The target is a protein with a HicB-like antitoxin domain, from a toxin-antitoxin system in Rhodospirillales. The binding site spans several strands, their adjoining loops and part of a helix, mixing acidic side chains with nonpolar surface. The binder is a 114-residue nanobody.

Target sequence: MQKTFPVVIETDEAGGYSAFFPDLPGCAGAGDTVEECYSDATQALVMHLAGMLEDGDPIPDATRLADVVVDDDVQVADLLLVTATVPGRKTRINTTLDSALLAAIDGVTTNRSAFLEDAALAELKRRNSAP

Starting nanobody: QVQLQESGGGLVQAGGSLRLSCAASGSDFSNGRMGWYRQAPGKQREFVAISVRSSTRYAGSVKGRFTISRDNAKNTVYLQMNSLEPEDTAVYYCNVFRLGSEYWGQGTQVTVSA

The predicted pose of the binder on its target:
């Protein structure tokens, strides 16, 4: 499924950035630039929503960007929308894979689509892990 | 090999205080999120507090009673819990997130007796 939430990007005294989602307490990002902070916040949103779905928690309605209230003592760098695609709704795609690879996959699973999805998630995590 | 080591839990009477610590190793989380969640028996895990760089956020139920802080030189986050109530009884989990990766501690029990 796809969900969009406002994020408040704050500057801090050290010249870095923090991102907080008004609708999702505990969902936050950080970075040395606004772009890094936004990217980190996007990844954080995906993980946060996935966890809520796994736990059976209802996902809140998003606050409209125009309705976001920010405390007076916060130094706002940006107020942006973040869209996350989260497992929980399936979208049909068409793709082509090596036939020998497909045979190997079918040899270890009875659900090809689930296997491919799990593999893609694992690879995304690997690319996002620092060391 | 990120590892989180929690400490500071225990039994305390209502109105008392505890300080939780969570030391991270294997990566530097100065630019990451460090925080605390808790889970009472039979309930869902809930957000308690988070520190992101110099900013903090708290659950409404703990504002004014709990204070999160961090020591980046020690790669450690703390949760000072004052004015504890029986409703604060839970397993408290340290949580860190950086660059798309999330890590959880094993949890430390906090029990607040009436």
């Amino acid at each position: 499924m796809q969900k969009t939430f406002p994020v408040v990007i704050e500057t801090d005294e050290a010249g870095g950035y923090s991102a907080f989602f008004p609708d999702l307490p505990g969902c936050a990002g950080a970075g040395d630039t606004v772009e890094e902070c936004y990217s980190d916040a996007t990844q954080a949103l995906v993980m946060h929503l996935a966890g809520m779905l796994e736990d059976g928690d209802p996902i809140p309605d998003a606050t409209r960007l125009a309705d976001v209230v920010v405390d007076d003592d916060v130094q706002v760098a940006d107020l942006l929308l973040v869209t996350a695609t989260v497992p929980g709704r399936k979208t049909r795609i068409n793709t082509t894979l090596d036939s020998a690879l497909l045979a190997a996959i079918d040899g270890v699973t009875t659900n090809r689509s689930a296997f491919l999805e799990d593999a893609a998630l694992a690879e995304l995590k690997r690319r996002n892990s620092a060391p | 090999q990120v590892q989180l080591q929690e400490s500071g839990g225990g039994l305390v009477q209502a109105g008392g205080s505890l300080r939780l610590s969570c030391a991270a190793s294997g990566s530097d989380f100065s630019n990451g999120r460090m925080g605390w969640y808790r889970q009472a028996p039979g309930k869902q895990r809930e957000f308690v507090a988070i520190s992101v760089r110099s900013s903090t956020r708290y659950a409404g139920s703990v504002k004014g009673r709990f204070t999160i802080s961090r020591d980046n030189a020690k790669n450690t986050v703390y949760l000072q819990m004052n004015s504890l109530e029986p409703e604060d009884t839970a397993v408290y989990y340290c949580n860190v997130f950086r660059l798309g990766s999330e890590y959880w501690g094993q949890g430390t029990q906090v029990t607040v007796s009436a």

All structures and binding effects here are computed estimates that still need confirming at the bench. Numbering runs sequentially along each chain, with no antibody scheme, and residues belong to the binder unless I assign them to the target.

At the start, the CDR2 loop lies across the strands. Ile50, Val52, Ser55 and Arg57 surround target Phe20, with Ser55 and Arg57 also engaging target Glu10, and Arg53 forms salt bridges to target Asp12 and Asp32. In CDR1, Arg33 contacts target Ala28, and in CDR3, Phe97 rests against target Ala44 and Met47. Each round mutates the best design so far, which I call the reference.

## Round 1: positions 53, 55 and 57

For the variant with Arg53 to Leu, Ser55 to Arg and Arg57 to Phe, predicted affinity declines sharply, and the starting design remains the reference. These CDR2 mutations remove the arginines that pair with target Glu10, Asp12 and Asp32. Putting hydrocarbon side chains opposite those acids is a plausible cause, but the variant cannot be placed reliably, and the blame cannot be divided among three mutations.

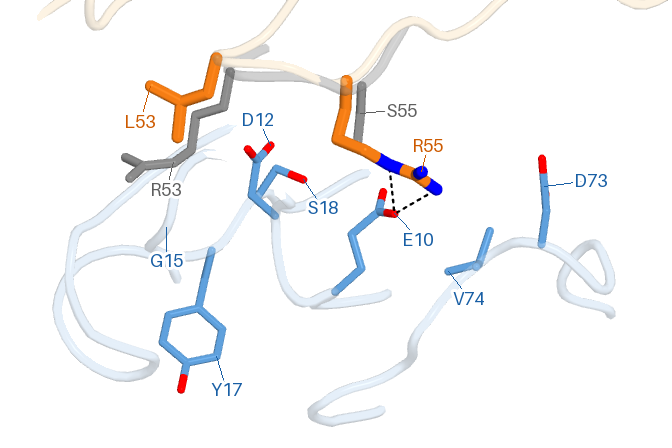
Arg53 to Leu and Ser55 to Arg near target Glu10, Asp12 and Ser18, with old side chains gray, new ones orange and target residues blue. Throughout, dashed lines are the polar contacts of just the one model drawn; the text counts only contacts that most of the models share.

## Round 2: positions 31 and 57

Bearing Asn31 to Ser and Arg57 to Pro, the nanobody is predicted to bind less strongly, so both are dropped. Asn31 in CDR1 only grazes target Ala30, whereas Arg57 pairs with target Glu10 and covers target Phe20. Proline has no charge and restricts the backbone, making it the likelier culprit, though there is no trustworthy pose to check.

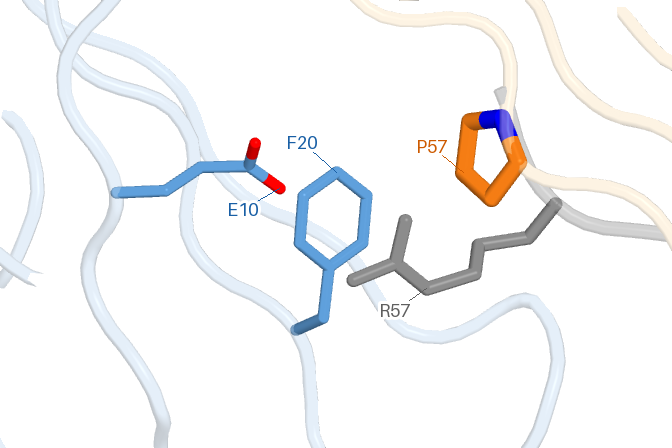
Arg57 to Pro beside target Glu10 and Phe20.

## Round 3: positions 28 and 99

With Asp28 to Thr and Leu99 to Lys, the modelled hold on the target is essentially unchanged, and the reference stays. Position 28 in CDR1 makes no lasting contact either way. In CDR3, Lys99 merely brushes target Asp40 and Gln43, as leucine does. A positive charge near an acid does not automatically make a salt bridge.

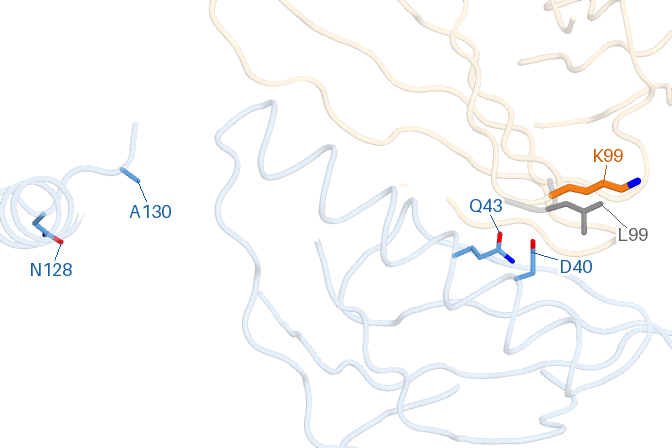
Leu99 to Lys near target Asp40 and Gln43.

## Round 4: position 33

Compared with the reference, the Arg33 to Lys variant is predicted to bind better, and it becomes the new reference. Both side chains lie against target Ala28, but the hydrogen bond moves from that residue's backbone to the backbone of target Gly26. Nearby, Asn31 gains packing against target Gly31 and a hydrogen bond to target Asp32. The slimmer lysine may let CDR1 settle closer.

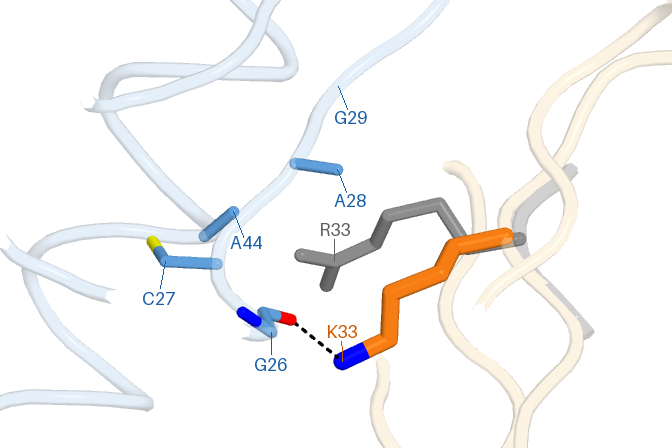
Arg33 to Lys beside target Gly26, Ala28 and Gly29.

## Round 5: position 98

Under Arg98 to Ser, computed affinity goes down, and the mutation is discarded. Arg98 in CDR3 has a marginal contact with target Asp40, which serine lacks. Lys33 leaves target Gly26 for the backbone of target Ala28 and a salt bridge with target Asp40, while Asn31 loses its new contacts. The cost may lie in that rearrangement or in having less positive charge near an acidic surface.

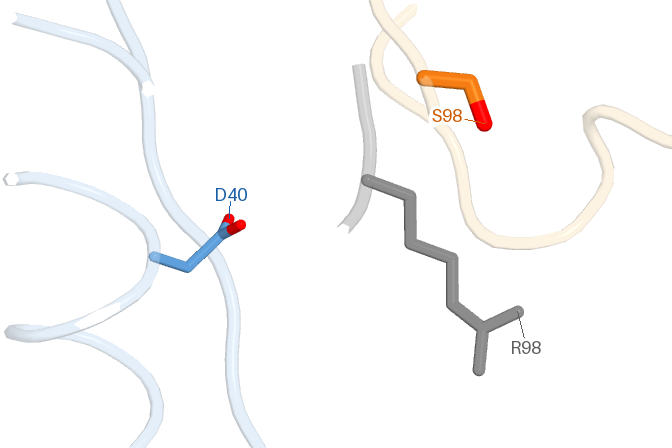
Arg98 to Ser near target Asp40.

## Round 6: position 100

In silico, the affinity of the Gly100 to Asn variant declines relative to the reference, so glycine stays. This CDR3 glycine skims target Asp40, Gln43 and Met47 on the helix. Asparagine makes real contact with the methionine, but Lys33 shifts toward target Asp40 and Asn31 lets go, as in round 5. The local gain apparently fails to pay for the disturbance.

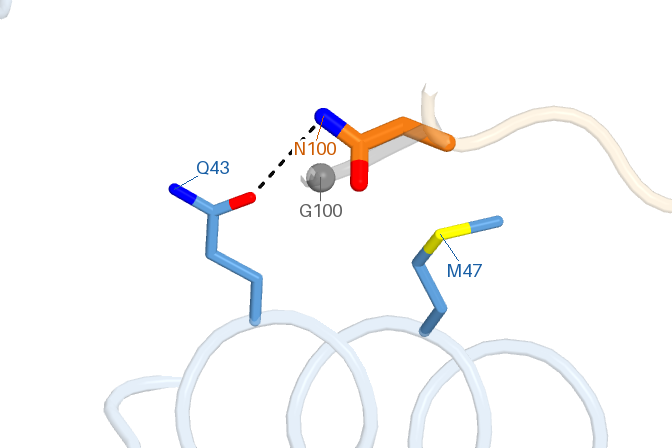
Gly100 to Asn beside target Gln43 and Met47.

## Round 7: positions 33 and 55

For the variant with Lys33 to Arg and Ser55 to Ile, predicted affinity declines, and neither is kept. Arg33 retains the lysine's contacts, but Asn31 disengages and the Leu99 backbone loses a hydrogen bond to target Asp40. Isoleucine replaces the serine's hydrogen bond to target Glu10 with nonpolar contact against target Glu10 and Asp12. That looks like a poor chemical match, although undoing round 4 could also explain the loss.

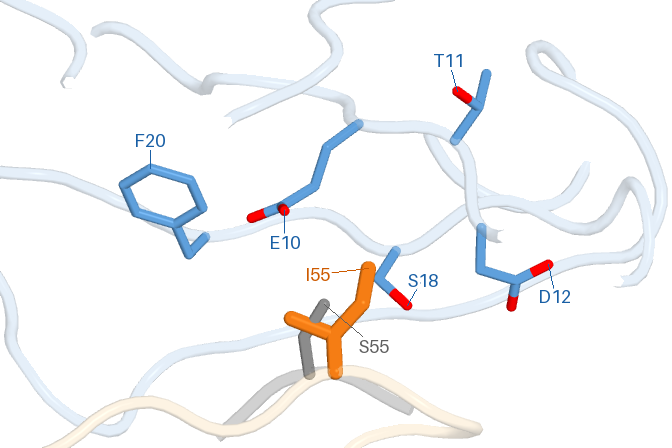
Ser55 to Ile among target Glu10, Asp12 and Phe20.

## Round 8: positions 31 and 99

Bearing Asn31 to His and Leu99 to Arg, the binder is expected to bind less strongly, leaving the reference in place. Histidine gives up the asparagine's contacts with target Gly31 and Asp32 and hardly reaches target Ala30. Arg99 loses the backbone hydrogen bond to target Asp40 without forming a salt bridge. Either loss could matter.

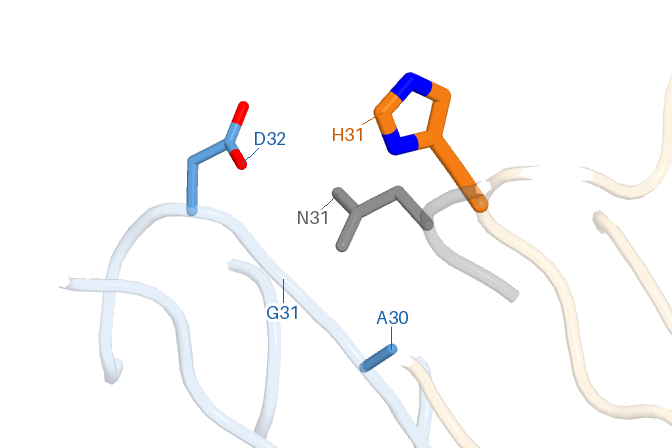
Asn31 to His near target Ala30, Gly31 and Asp32.

## Round 9: position 53

With Arg53 to Asn, the predicted hold loosens, so arginine stays. Asparagine hydrogen-bonds to target Ser18 and the backbone of target Tyr17, and Ser54 picks up target Asp12. However, the salt bridges to target Asp12 and Asp32 vanish, Asn31 detaches and Ile50 leaves target Phe20. Neutral hydrogen bonds seem a poor substitute for a long, positive side chain spanning these acids.

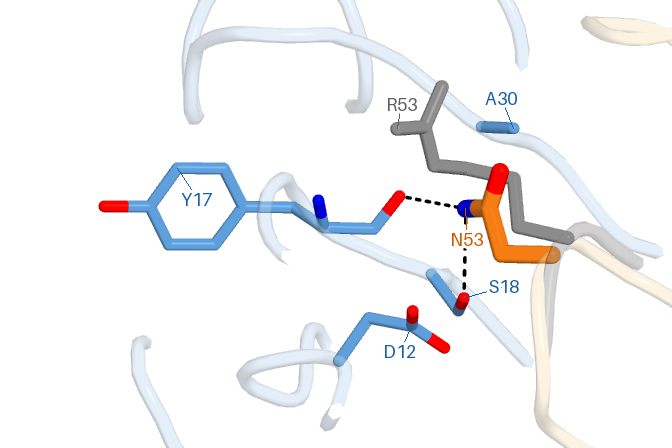
Arg53 to Asn near target Asp12, Tyr17 and Ser18, with the old binder laid onto the new pose.

## Round 10: positions 55 and 100

Set against the reference, the variant with Ser55 to Gly and Gly100 to Lys is predicted to bind far worse and is rejected. No dependable binding geometry emerges, so I can only reason from the old contacts. Glycine removes the hydroxyl that engages target Glu10, while lysine adds bulk beside the target helix, where asparagine is already unfavorable.

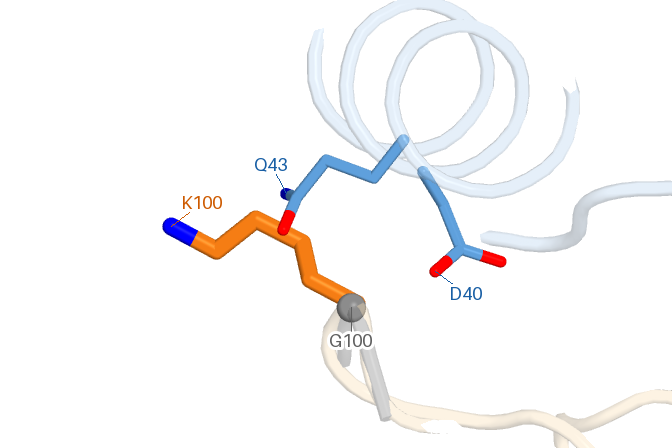
Gly100 to Lys near target Asp40 and Gln43, with the variant laid onto the earlier design's pose.

## Round 11: positions 50 and 99

Under Ile50 to Lys and Leu99 to Asn, computed affinity goes down steeply, and both are dropped. In the reference, Ile50 sits against target Phe20 and Gly26, and the Leu99 backbone bonds to target Asp40. Burying a charge in that nonpolar Ile50 contact is probably costly, but the new pose is uncertain and neither mutation is tested alone.

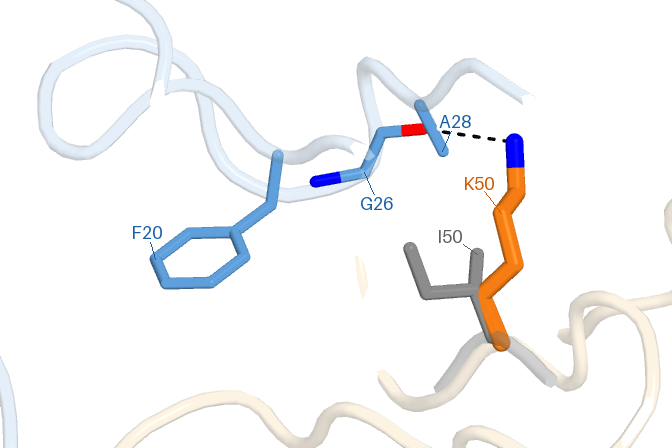
Ile50 to Lys beside target Phe20, Gly26 and Ala28.

## Round 12: position 55

In silico, the Ser55 to Asp variant falls far below the reference in affinity and is set aside. Serine hydrogen-bonds to target Glu10, so aspartate would put one negative charge beside another, with target Asp12 also close. Repulsion is the natural inference for this single mutation, even without a convincing model of the complex.

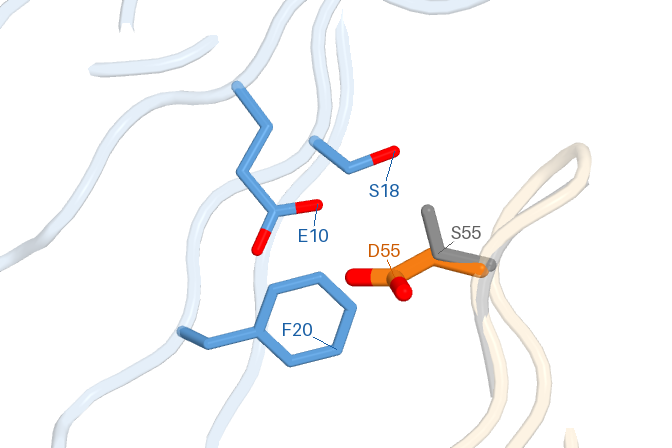
Ser55 to Asp near target Glu10, Ser18 and Phe20, with the variant laid onto the earlier design's pose.

## Round 13: positions 33, 52 and 54

For the variant with Lys33 to Arg, Val52 to Asn and Ser54 to Thr, predicted affinity declines, and the reference stands. In CDR2, Asn52 bonds to the backbone of target Gly29 but gives up valine's backbone bond to target Ser18 and its packing against target Phe20 and Ala30. Thr54 makes broader contact than serine, including hydrogen bonds to target Ser18. Meanwhile, position 33 loses its hydrogen bond, Asn31 detaches and Ile50 leaves target Phe20. Lost nonpolar packing may outweigh the gains, but the mutations cannot be separated.

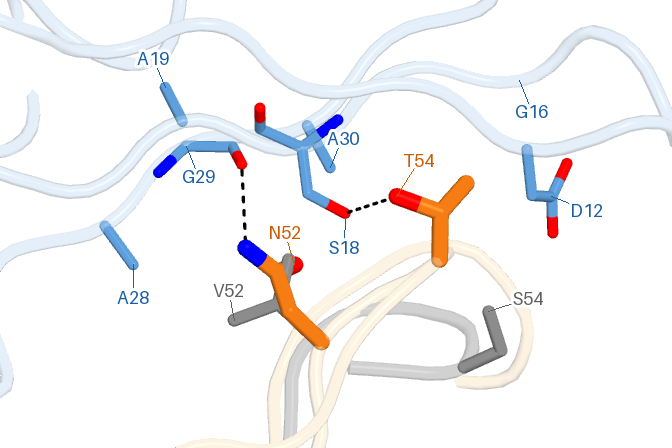
Val52 to Asn and Ser54 to Thr near target Asp12, Ser18, Gly29 and Ala30.

## Round 14: position 100

Bearing Gly100 to Leu, the nanobody is predicted to bind less strongly, so the mutation is not kept. Leucine leans on target Gln43, which glycine only skims, but Lys33 again moves toward target Asp40 and Asn31 loses its contacts. Since polar and nonpolar replacements behave alike, glycine's small size or backbone freedom is probably what counts.

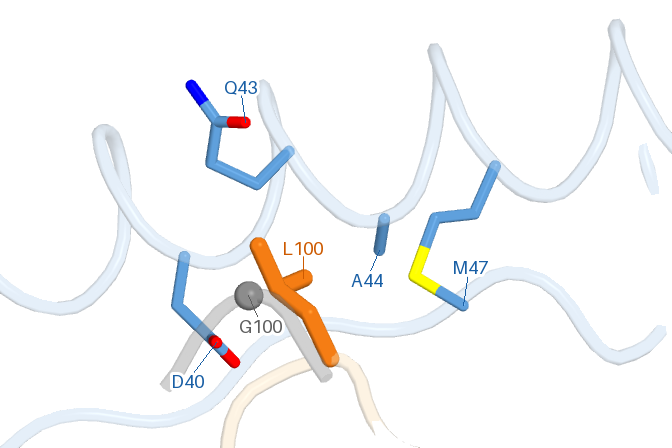
Gly100 to Leu beside target Asp40, Gln43 and Met47.

## Round 15: positions 55, 97 and 98

With Ser55 to Arg, Phe97 to Ile and Arg98 to Ser, the modelled hold tightens, and all three enter the reference. Where serine offers a hydrogen bond to target Glu10, Arg55 forms salt bridges with target Glu10 and Glu13 and lies along target Asp12, Ser18 and Phe20. Positions 97 and 98 lose touch with the helix, Lys33 switches to target Asp40 and the backbone of target Ala28, and Asn31 disengages.

Arg55 is the likeliest source of the gain, since Arg98 to Ser alone is unfavorable. It is never isolated, though, and it does not rescue the round 1 combination.

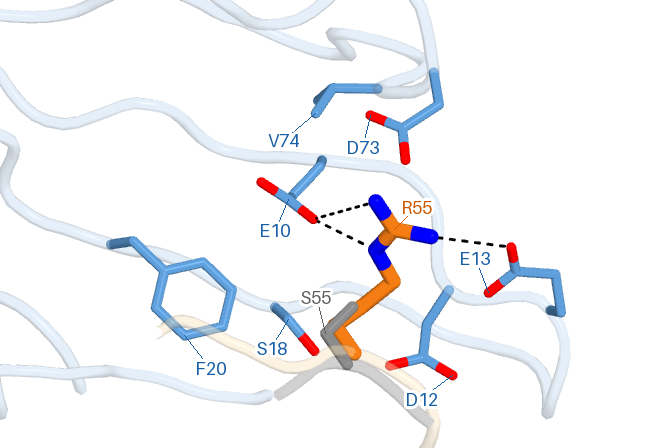
Ser55 to Arg among target Glu10, Asp12, Glu13 and Phe20.

## Round 16: positions 54 and 58

Compared with this reference, the variant with Ser54 to Thr and Tyr58 to His is predicted to bind better, and both carry forward. Ser54 by now hydrogen-bonds to target Asp12. Threonine preserves those bonds, packs against that residue and adds a bond to the backbone of target Glu13, while Ile50 regains target Phe20. Position 58 in CDR2 has no persistent contact either way, so the contacts point to threonine, although histidine could act indirectly.

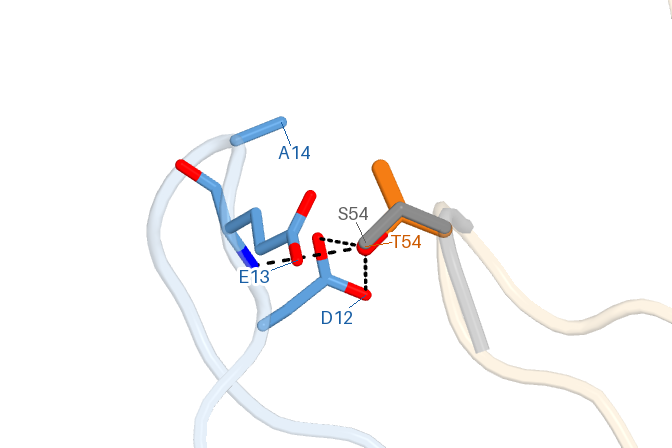
Ser54 to Thr beside target Asp12, Glu13 and Ala14.

## Round 17: position 57

Under Arg57 to His, computed affinity goes up, giving a new reference. Histidine trades the salt bridge to target Glu10 for a hydrogen bond and packing, and still covers target Phe20. Arg53 recovers its salt bridge with target Asp12, while Thr54 exchanges its bonds to that residue for another to target Glu13. With Arg55 already paired to target Glu10, a compact polar ring may fit better than a second arginine.

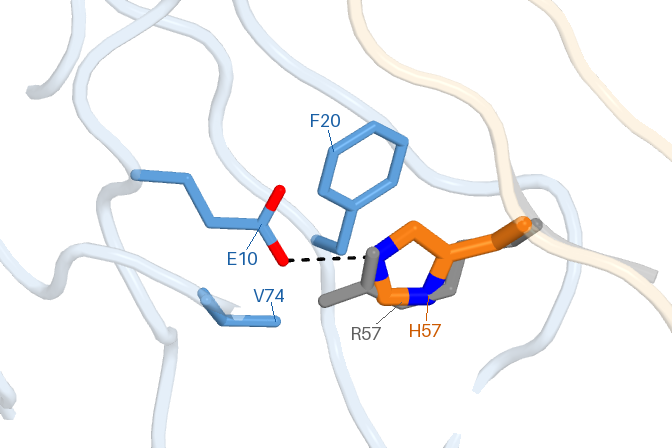
Arg57 to His near target Glu10, Phe20 and Val74.

## Round 18: position 54

In silico, the affinity of the Thr54 to Phe variant drops far below the reference, so threonine stays. The ring rests against target Asp12 and Ala14 but cannot replace the hydrogen bonds to target Glu13. Arg55 also loses its salt bridge to that glutamate, and His57 its packing against target Glu10. A bulky nonpolar group here seems to disrupt the surrounding polar network.

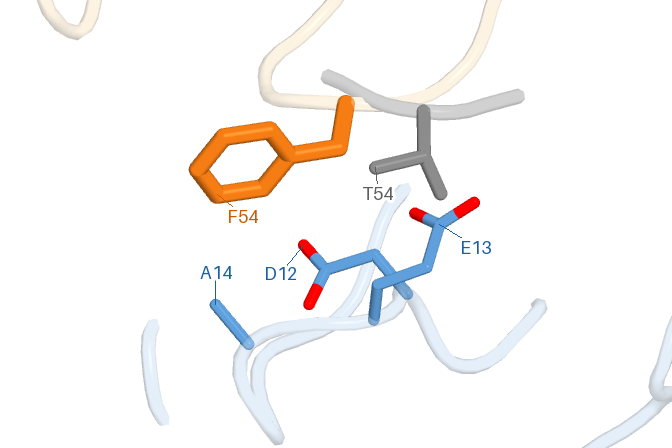
Thr54 to Phe beside target Asp12, Glu13 and Ala14.

## What this target wants

The best design is the round 17 variant, predicted to bind far better than the start, with a confidently modelled interface. It carries Arg33 to Lys, Ser54 to Thr, Ser55 to Arg, Arg57 to His, Tyr58 to His, Phe97 to Ile and Arg98 to Ser.

Final nanobody: QVQLQESGGGLVQAGGSLRLSCAASGSDFSNGKMGWYRQAPGKQREFVAISVRTRTHHAGSVKGRFTISRDNAKNTVYLQMNSLEPEDTAVYYCNVISLGSEYWGQGTQVTVSA

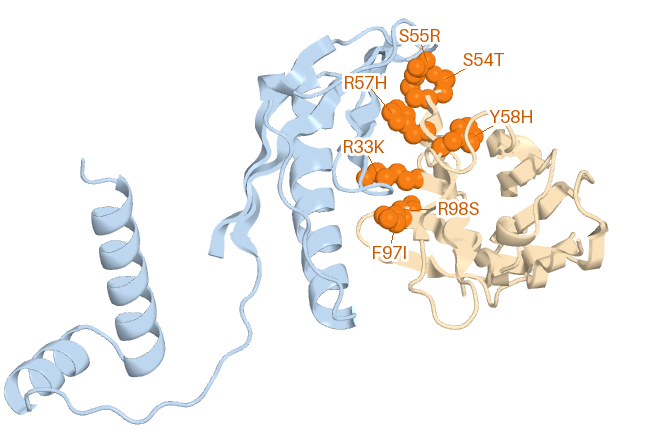
The final complex, with the target pale blue, the binder pale orange and side chains that differ from the start as orange spheres.

The predictions favor an interface carried by CDR2. Facing target Glu10, Asp12, Glu13 and Asp32, they favor long positive side chains at 53 and 55, a small hydroxyl-bearing residue at 54 and, with Arg55 present, histidine at 57. Ile50 and Val52 supply nonpolar packing around target Phe20. Lysine is preferred at 33, where it reaches target Asp40 and the backbone of target Ala28. The framework adds contacts that no round tests: Gln44 with target Asp57, Phe47 with target Pro25 and Gly26, and Lys63 with target Asp71.

The predictions argue against an acid at 55, a bulky aromatic at 54, losing the charge at 53 and replacing Gly100. Lysine at 50, asparagine at 52 and proline at 57 also look unfavorable, though they appear only in combinations. Contact between Phe97 and the target helix seems expendable when CDR2 is well matched to the acidic patch.